The target is a bacterial helicase-related protein, possibly just one domain of it. The site consists mostly of strands and neighbouring loops, with a little helix.

Target sequence: MIELLTKKHPKEKVLVFSQFADTVRYLERRLKGAGVNAMAAVSGDTSDPTSFAWRFSPGSNNKRDKIKIAEELRVLIATDVLSEGQNLQDGAILVNYDLP

Starting nanobody: QVQLQESGGGLVQAGGSLTLSCAVSGLSIRSLQVGWFRQAPGKEREFVAAITGPAGITYYTDSVKGRFTISRDNAKNTVFLQMNSLKPEDTAVYYCAANASRITRLGPRPSDMDYWGQGTQVTVSS

Co-folded model of the target and the binder:
Amino acid sequence: MIELLTKKHPKEKVLVFSQFADTVRYLERRLKGAGVNAMAAVSGDTSDPTSFAWRFSPGSNNKRDKIKIAEELRVLIATDVLSEGQNLQDGAILVNYDLP
Amino acid sequence: QVQLQESGGGLVQAGGSLTLSCAVSGLSIRSLQVGWFRQAPGKEREFVAAITGPAGITYYTDSVKGRFTISRDNAKNTVFLQMNSLKPEDTAVYYCAANASRITRLGPRPSDMDYWGQGTQVTVSS
């Protein structure tokens, strides 16, 4: 995961999905510790998940005016609760973490 | 063995609508990236739309945004492409394709896809 985000796709927007909230929290901690910035995690207990979709995908949500550069996310780690009704089309790469 | 079967192609007047279907067997579409590509005579096969993974993340090429909608019915293991406001330049053979990789481009290239259908002709008359 760290090599993918830092070497293979260092500037591209990456979505990382897992069905398990504990896995999402684990990945957030490990990637933050490895120096991955502009990153956030979203699970079923996250308040206002739509704001994370806008920060990750401001272009496709027509929110470029509302999202400061410092607030913009490159990496979004989420359970599938975020994908339900959210537009994430600014993303370039998708990782399904649970698949073998 | 993964198999893809397209249906729903045909002849339609400009401004009209068609729905394409892609019935998938052998693997669950929840675990796949499934996309539509098209090839007009004398042109290379090009990406149109994709729906990816358990989260069902959709992506569209710029020329179809707002006109085409990709969706799926996981219980029927079928992916759909709703094509509205059709133009003569949408005329092509439309192919369904699938990619089983856990790491995908949201807008895949033809070379990224593992499995291909036979294609269905869409003809839009002026």

All structures and binding outcomes here are computed, not measured. Numbering is sequential along each chain, and residues are the nanobody's unless labelled as target.

At the start, CDR3 pairs backbone to backbone with target A92, L94 and N96, while CDR2 rests against target L15, F17, Q89 and L94.

## Round 1

In G56R/T58K/Y59M/T104Q, G56 has no steady partner, T58 and Y59 meet target Q89, and T104 pairs with target L94. Predicted affinity goes up, making this the best design so far. R56 forms a salt bridge with target E84, a plausible contributor, while M59 and Q104 preserve the old contacts.

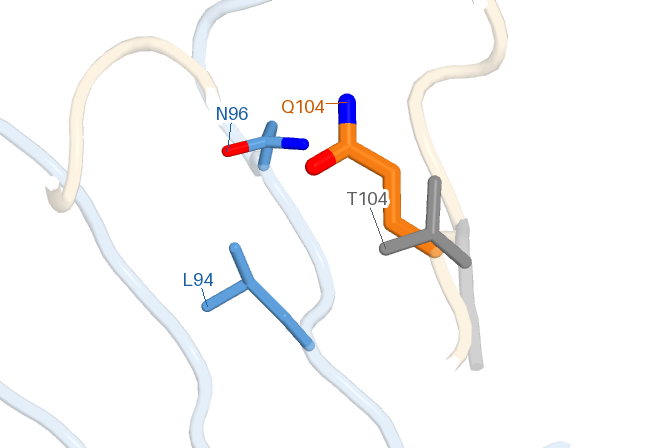
T104Q, old side chain gray and new orange, with target L94 and N96 in blue. Only one of the repeated predictions is pictured each time, with dashes for its possible hydrogen bonds; the text counts only contacts that most of the models share.

## Round 2

T52A/N99H/G107R changes a threonine lying against target L94 and two residues without steady contacts. The variant is predicted to bind better and is carried forward. A52 only grazes target L94, but I57 and L106 gain contact there, so repacking may explain the improvement.

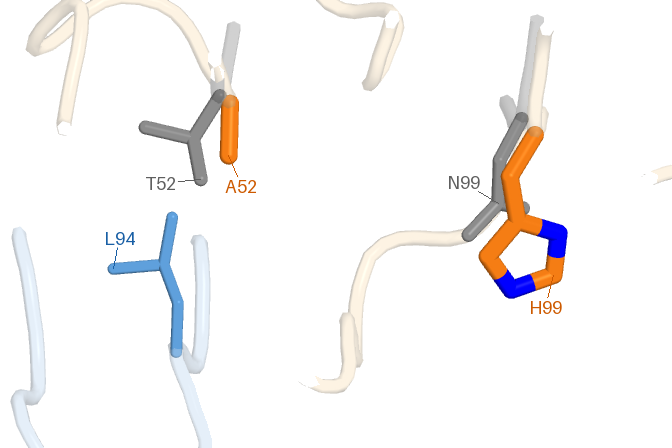
T52A and N99H with target L94.

## Round 3

Before I57T/M59T/R102V/R107Q, I57 covers target L15 and L94, M59 and R107 meet target Q89, and R102 hydrogen-bonds to target N96, Y97 and L99. With these substitutions, modelled binding is greatly reduced. V102 keeps only the bonds to target N96 and T57 gives up hydrophobic packing, both probably costly.

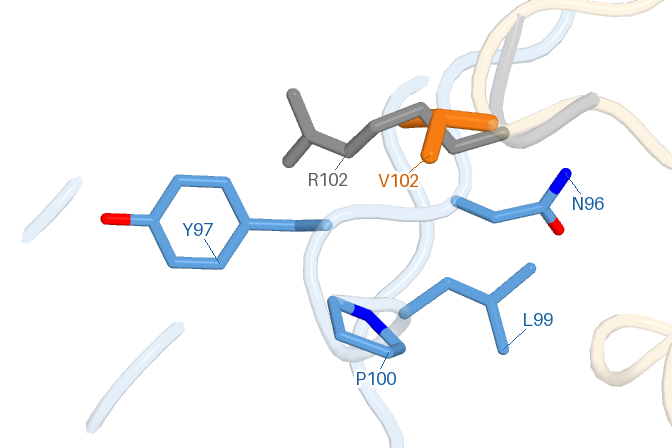
R102V with target N96, Y97 and L99.

## Round 4

P54Y/M59N/R102Y/L106I replaces R102 along with residues touching target F17 (P54), Q89 (M59) and G91 through L94 (L106). Predicted affinity falls sharply. Y102 lacks arginine's side-chain bonds to the target backbone, and I106 no longer reaches target L94. Either loss could matter.

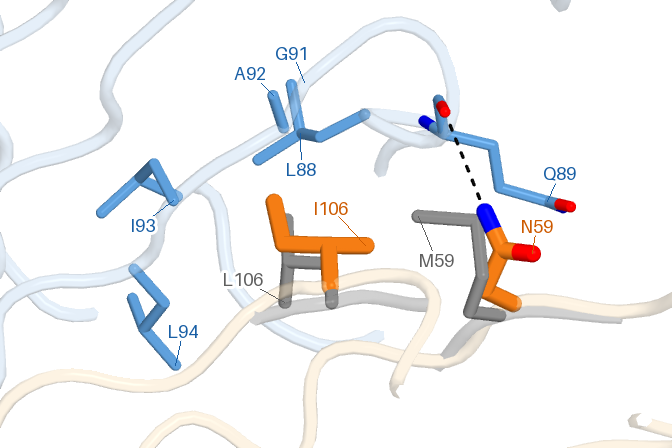
L106I and M59N with target Q89 and G91 through L94.

## Round 5

H99G/R102P/Q104Y/M113L alters R102, two residues without steady contacts, and Q104, whose side chain now hydrogen-bonds to target N96. The variant is predicted to bind far worse. Y104 trades that bond for packing against target L94. Proline has no hydrogen-bond donor, which likely makes it a poor stand-in for R102.

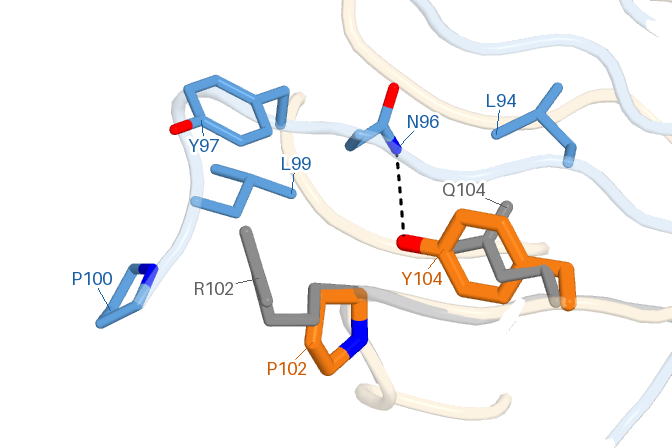
R102P and Q104Y with target L94, N96 and L99.

## Round 6

In S31G/Q104F/R107N, the outgoing residues touch target L99, N96 and, lightly, Q89. Expected binding is much reduced. F104 leans on target L94 but cannot replace the amide's hydrogen bond, the other two contacts fade, and R56 loses its salt bridge. Several losses probably add up.

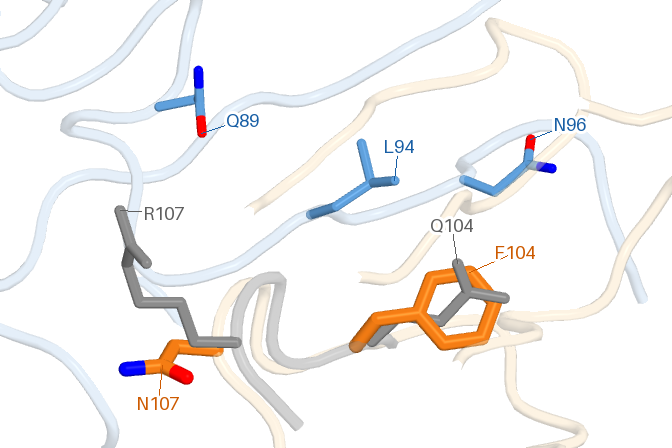
Q104F and R107N with target Q89, L94 and N96.

## Round 7

A52M/A55W/L106E enlarges the alanines beside target L94 and F17 and replaces the leucine lying along target G91 through L94. Predicted affinity drops steeply. No reliable pose emerges, so contacts cannot explain it, though crowding and a charge in a nonpolar spot are reasonable suspects.

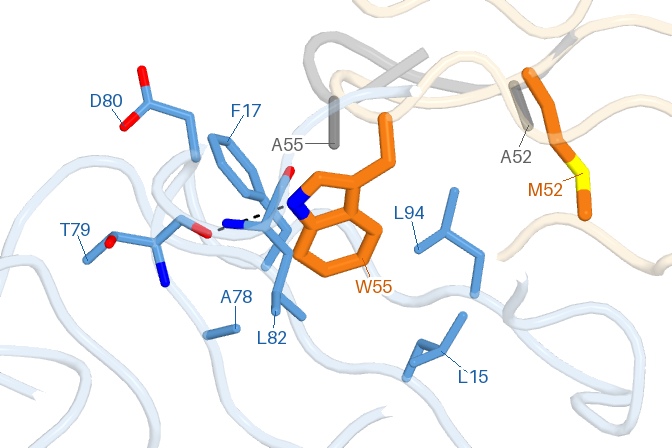
A55W and A52M with target L15, F17 and L94.

## Round 8

S31Y/R102L/I103F swaps R102 and the residues touching target L99 (S31) and L4 (I103). The variant binds far worse in the model. F103 adds contacts with target H9 and I93, but L102 loses most of arginine's hydrogen bonds. Extra nonpolar contact apparently does not compensate.

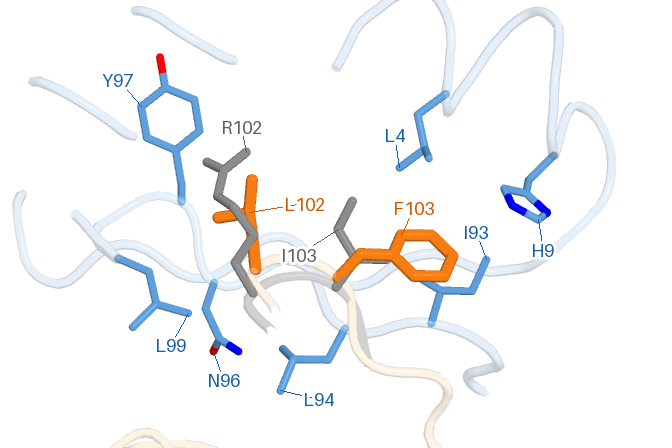
R102L and I103F with target L4, H9, I93, N96 and L99.

## Round 9

R56G/R102E/Q104T exchanges the side chains bonding to target E84 (R56), Y97 and L99 (R102), and N96 (Q104). Predicted binding is reduced. The backbone pairing survives, but all those side-chain bonds disappear, which likely accounts for the decline.

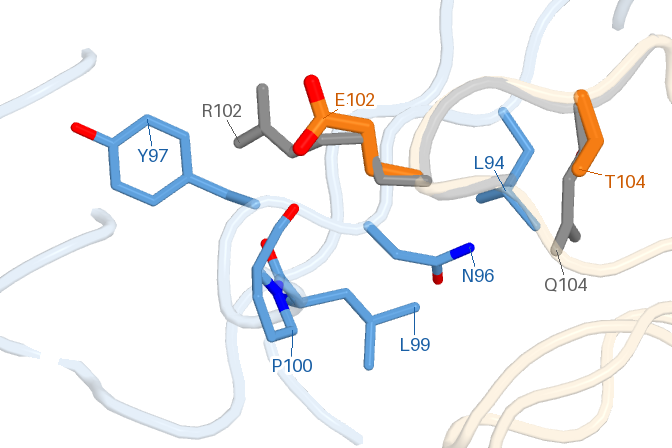
R102E and Q104T with target L94, N96, Y97 and L99.

## Round 10

S31T/Q33E/A52L is made on the round 2 design, where S31 touches target L99, Q33 has no steady partner, and A52 skims target L94. Predicted affinity rises, and this becomes the best design so far. T31 keeps its contact, L52 and A55 settle against target L94, and P54 reaches target L99. Fuller hydrophobic packing is the likely benefit, although no substitution is tested alone.

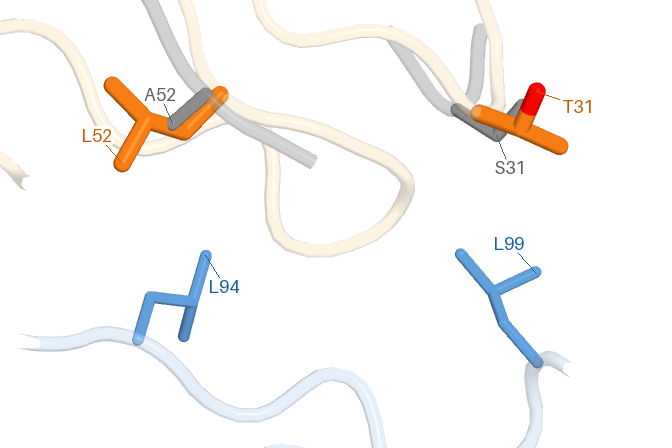
S31T and A52L with target L94 and L99.

## Round 11

Going into R102Y/I103L/R107G, R102 bonds to target N96 and Y97, I103 touches target L4, and R107 brushes target Q89. The variant is expected to bind much worse. L103 keeps its contact, but Y102 drops the bond to target Y97. R105 and L106 also lose packing, suggesting a less well seated CDR3.

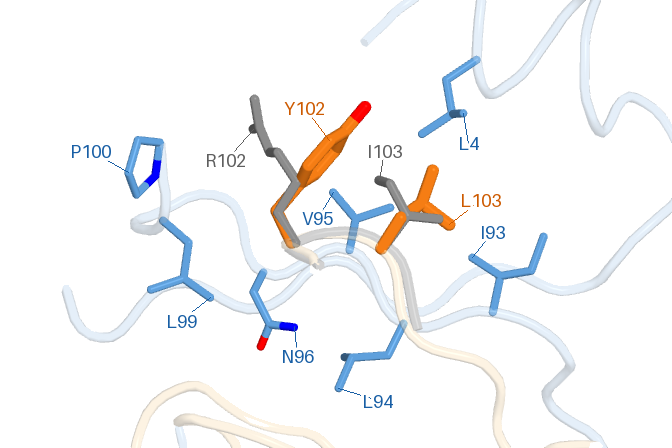
R102Y and I103L with target L4, V95 and N96.

## Round 12

I57K/R105F/L106H replaces two hydrophobic residues flanking target L94, plus R105, which forms a salt bridge with target E12. Computed binding is greatly weakened, with no dependable pose to inspect. Phenylalanine cannot make that bridge, and lysine and histidine presumably suit the nonpolar patch poorly.

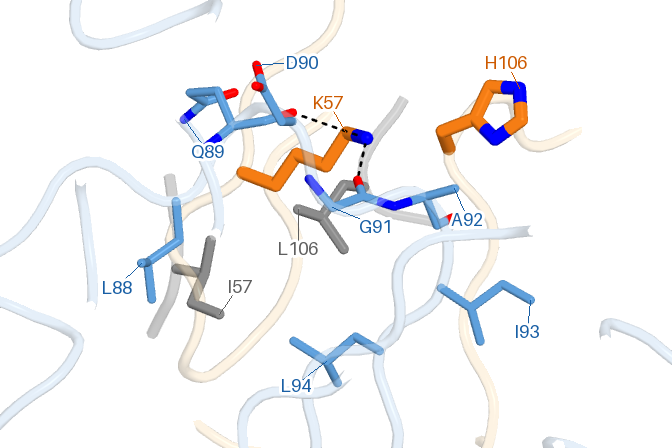
L106H and I57K with target L88 through L94.

## Round 13

A55F/I57M/R102I changes R102, the I57 contact with target L15 and L94, and A55, which touches target F17 and L94 and hydrogen-bonds to target S83. Predicted affinity goes down substantially. F55 reaches target A78 and M57 shifts toward target L88, but the bonds to target S83 and Y97 vanish. The bulky ring may displace CDR2.

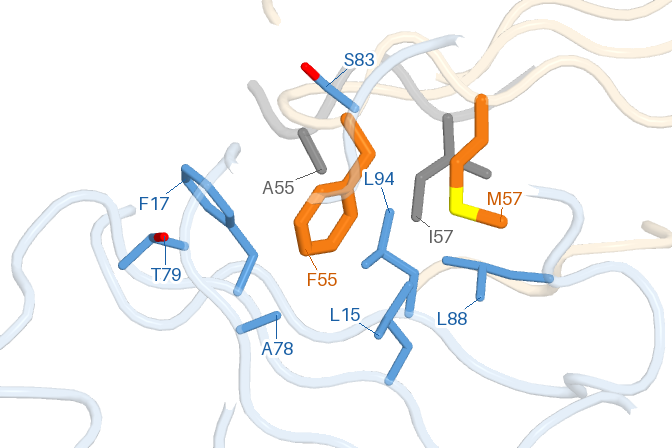
A55F and I57M with target L15, F17, A78 and L88.

## Round 14

R56K/I103G/R105Q replaces the arginines paired with target E84 and E12 and the isoleucine against target L4. The variant is predicted to bind far worse. All three interactions are lost, the likely cause. Even K56, though still positive, fails to hold the salt bridge.

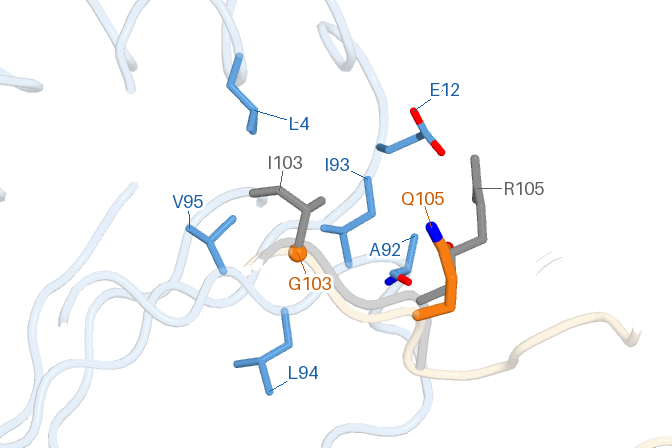
R105Q and I103G with target L4, E12 and I93.

## Round 15

L52I/I57L/S101L/L106Q alters three residues around target L94, plus S101, which grazes target N96. Modelled binding is strongly reduced. The pose is too uncertain to give a reason, but reshaping the hydrophobic cluster while adding a polar group may disrupt it.

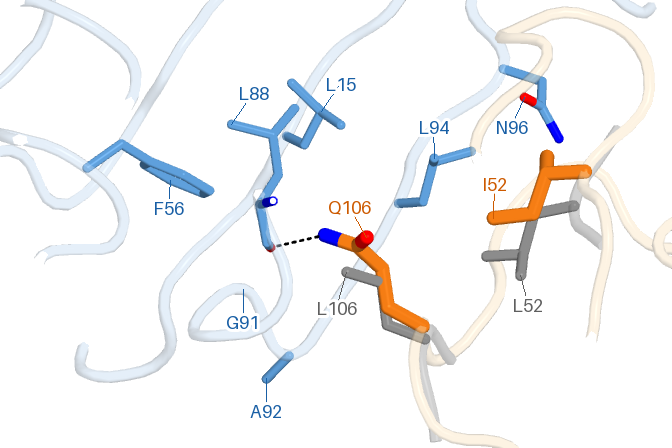
L106Q and L52I with target L15, A92 and L94.

## Round 16

R102D/L106Y/R107K changes the side chains meeting target Y97, G91 through L94, and (faintly) Q89, respectively. Predicted affinity goes down. Y106 retains leucine's contacts and adds a hydrogen bond to the backbone of target L88, whereas D102 loses the bond to target Y97. Tyrosine may be tolerated, but its effect cannot be separated here.

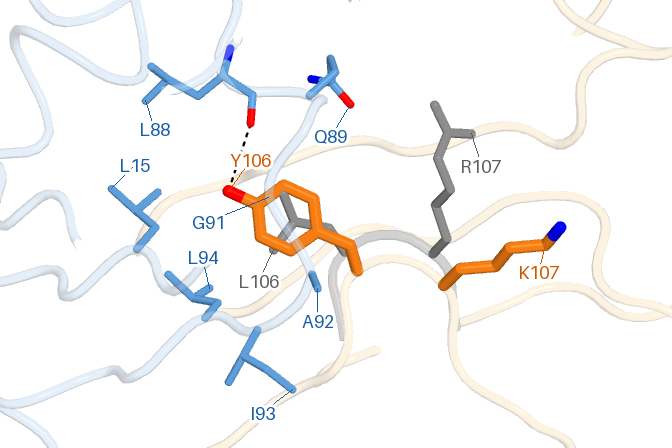
L106Y and R107K with target L88, Q89 and L94.

## Round 17

L52I/R102K/I103L/L106I makes conservative swaps at residues touching target L94 (L52 and L106), Y97 (R102) and L4 (I103). The variant is predicted to bind much worse. K102 preserves the hydrogen bonds, but I106 and A55 lose contact with target L94. As in round 4, isoleucine's earlier branch point may fit poorly at 106.

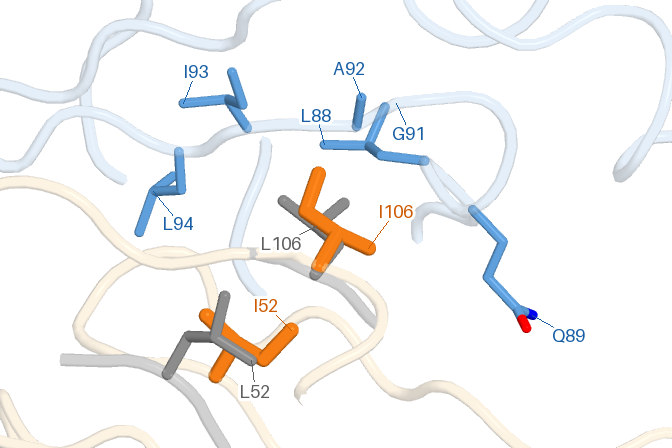
L106I and L52I with target G91 through L94.

## What this target wants

The overall best is the round 10 design, predicted to bind far better than the start. It carries S31T/Q33E/T52L/G56R/T58K/Y59M/N99H/T104Q/G107R.

Final sequence: QVQLQESGGGLVQAGGSLTLSCAVSGLSIRTLEVGWFRQAPGKEREFVAAILGPARIKMYTDSVKGRFTISRDNAKNTVFLQMNSLKPEDTAVYYCAAHASRIQRLRPRPSDMDYWGQGTQVTVSS

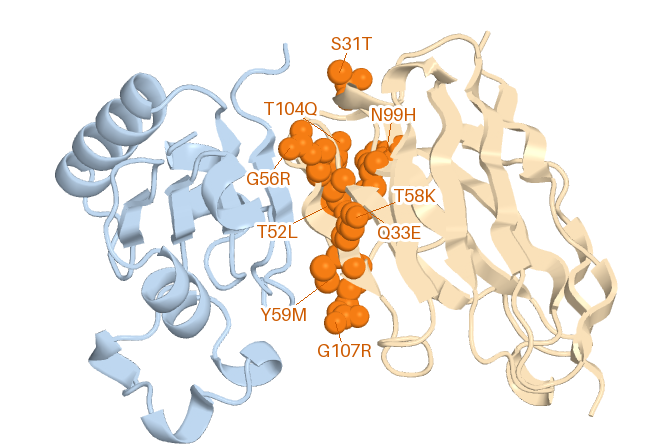
The final complex, target pale blue and binder pale orange, with side chains that differ from the start as orange spheres.

The predictions favor a CDR3 whose backbone pairs with target A92, L94 and N96, though that pairing also survives in many losing variants. The preferred side chains are arginine at 102 and glutamine at 104 for hydrogen bonds to target Y97 and N96, isoleucine at 103 against target L4, and leucine at 106 reaching target L94.

They also favor a close-fitting nonpolar CDR2, with L52, P54, a small A55 and I57 covering target L15, F17 and L94. Arginines at 56 and 105 complete the interface by pairing with target E84 and E12.

Combinations that replace R102, enlarge A55, put polar residues at 57, swap out L106 or break the salt bridges all lower predicted binding. Since substitutions always come in groups, these are recurring patterns rather than isolated effects of single residues.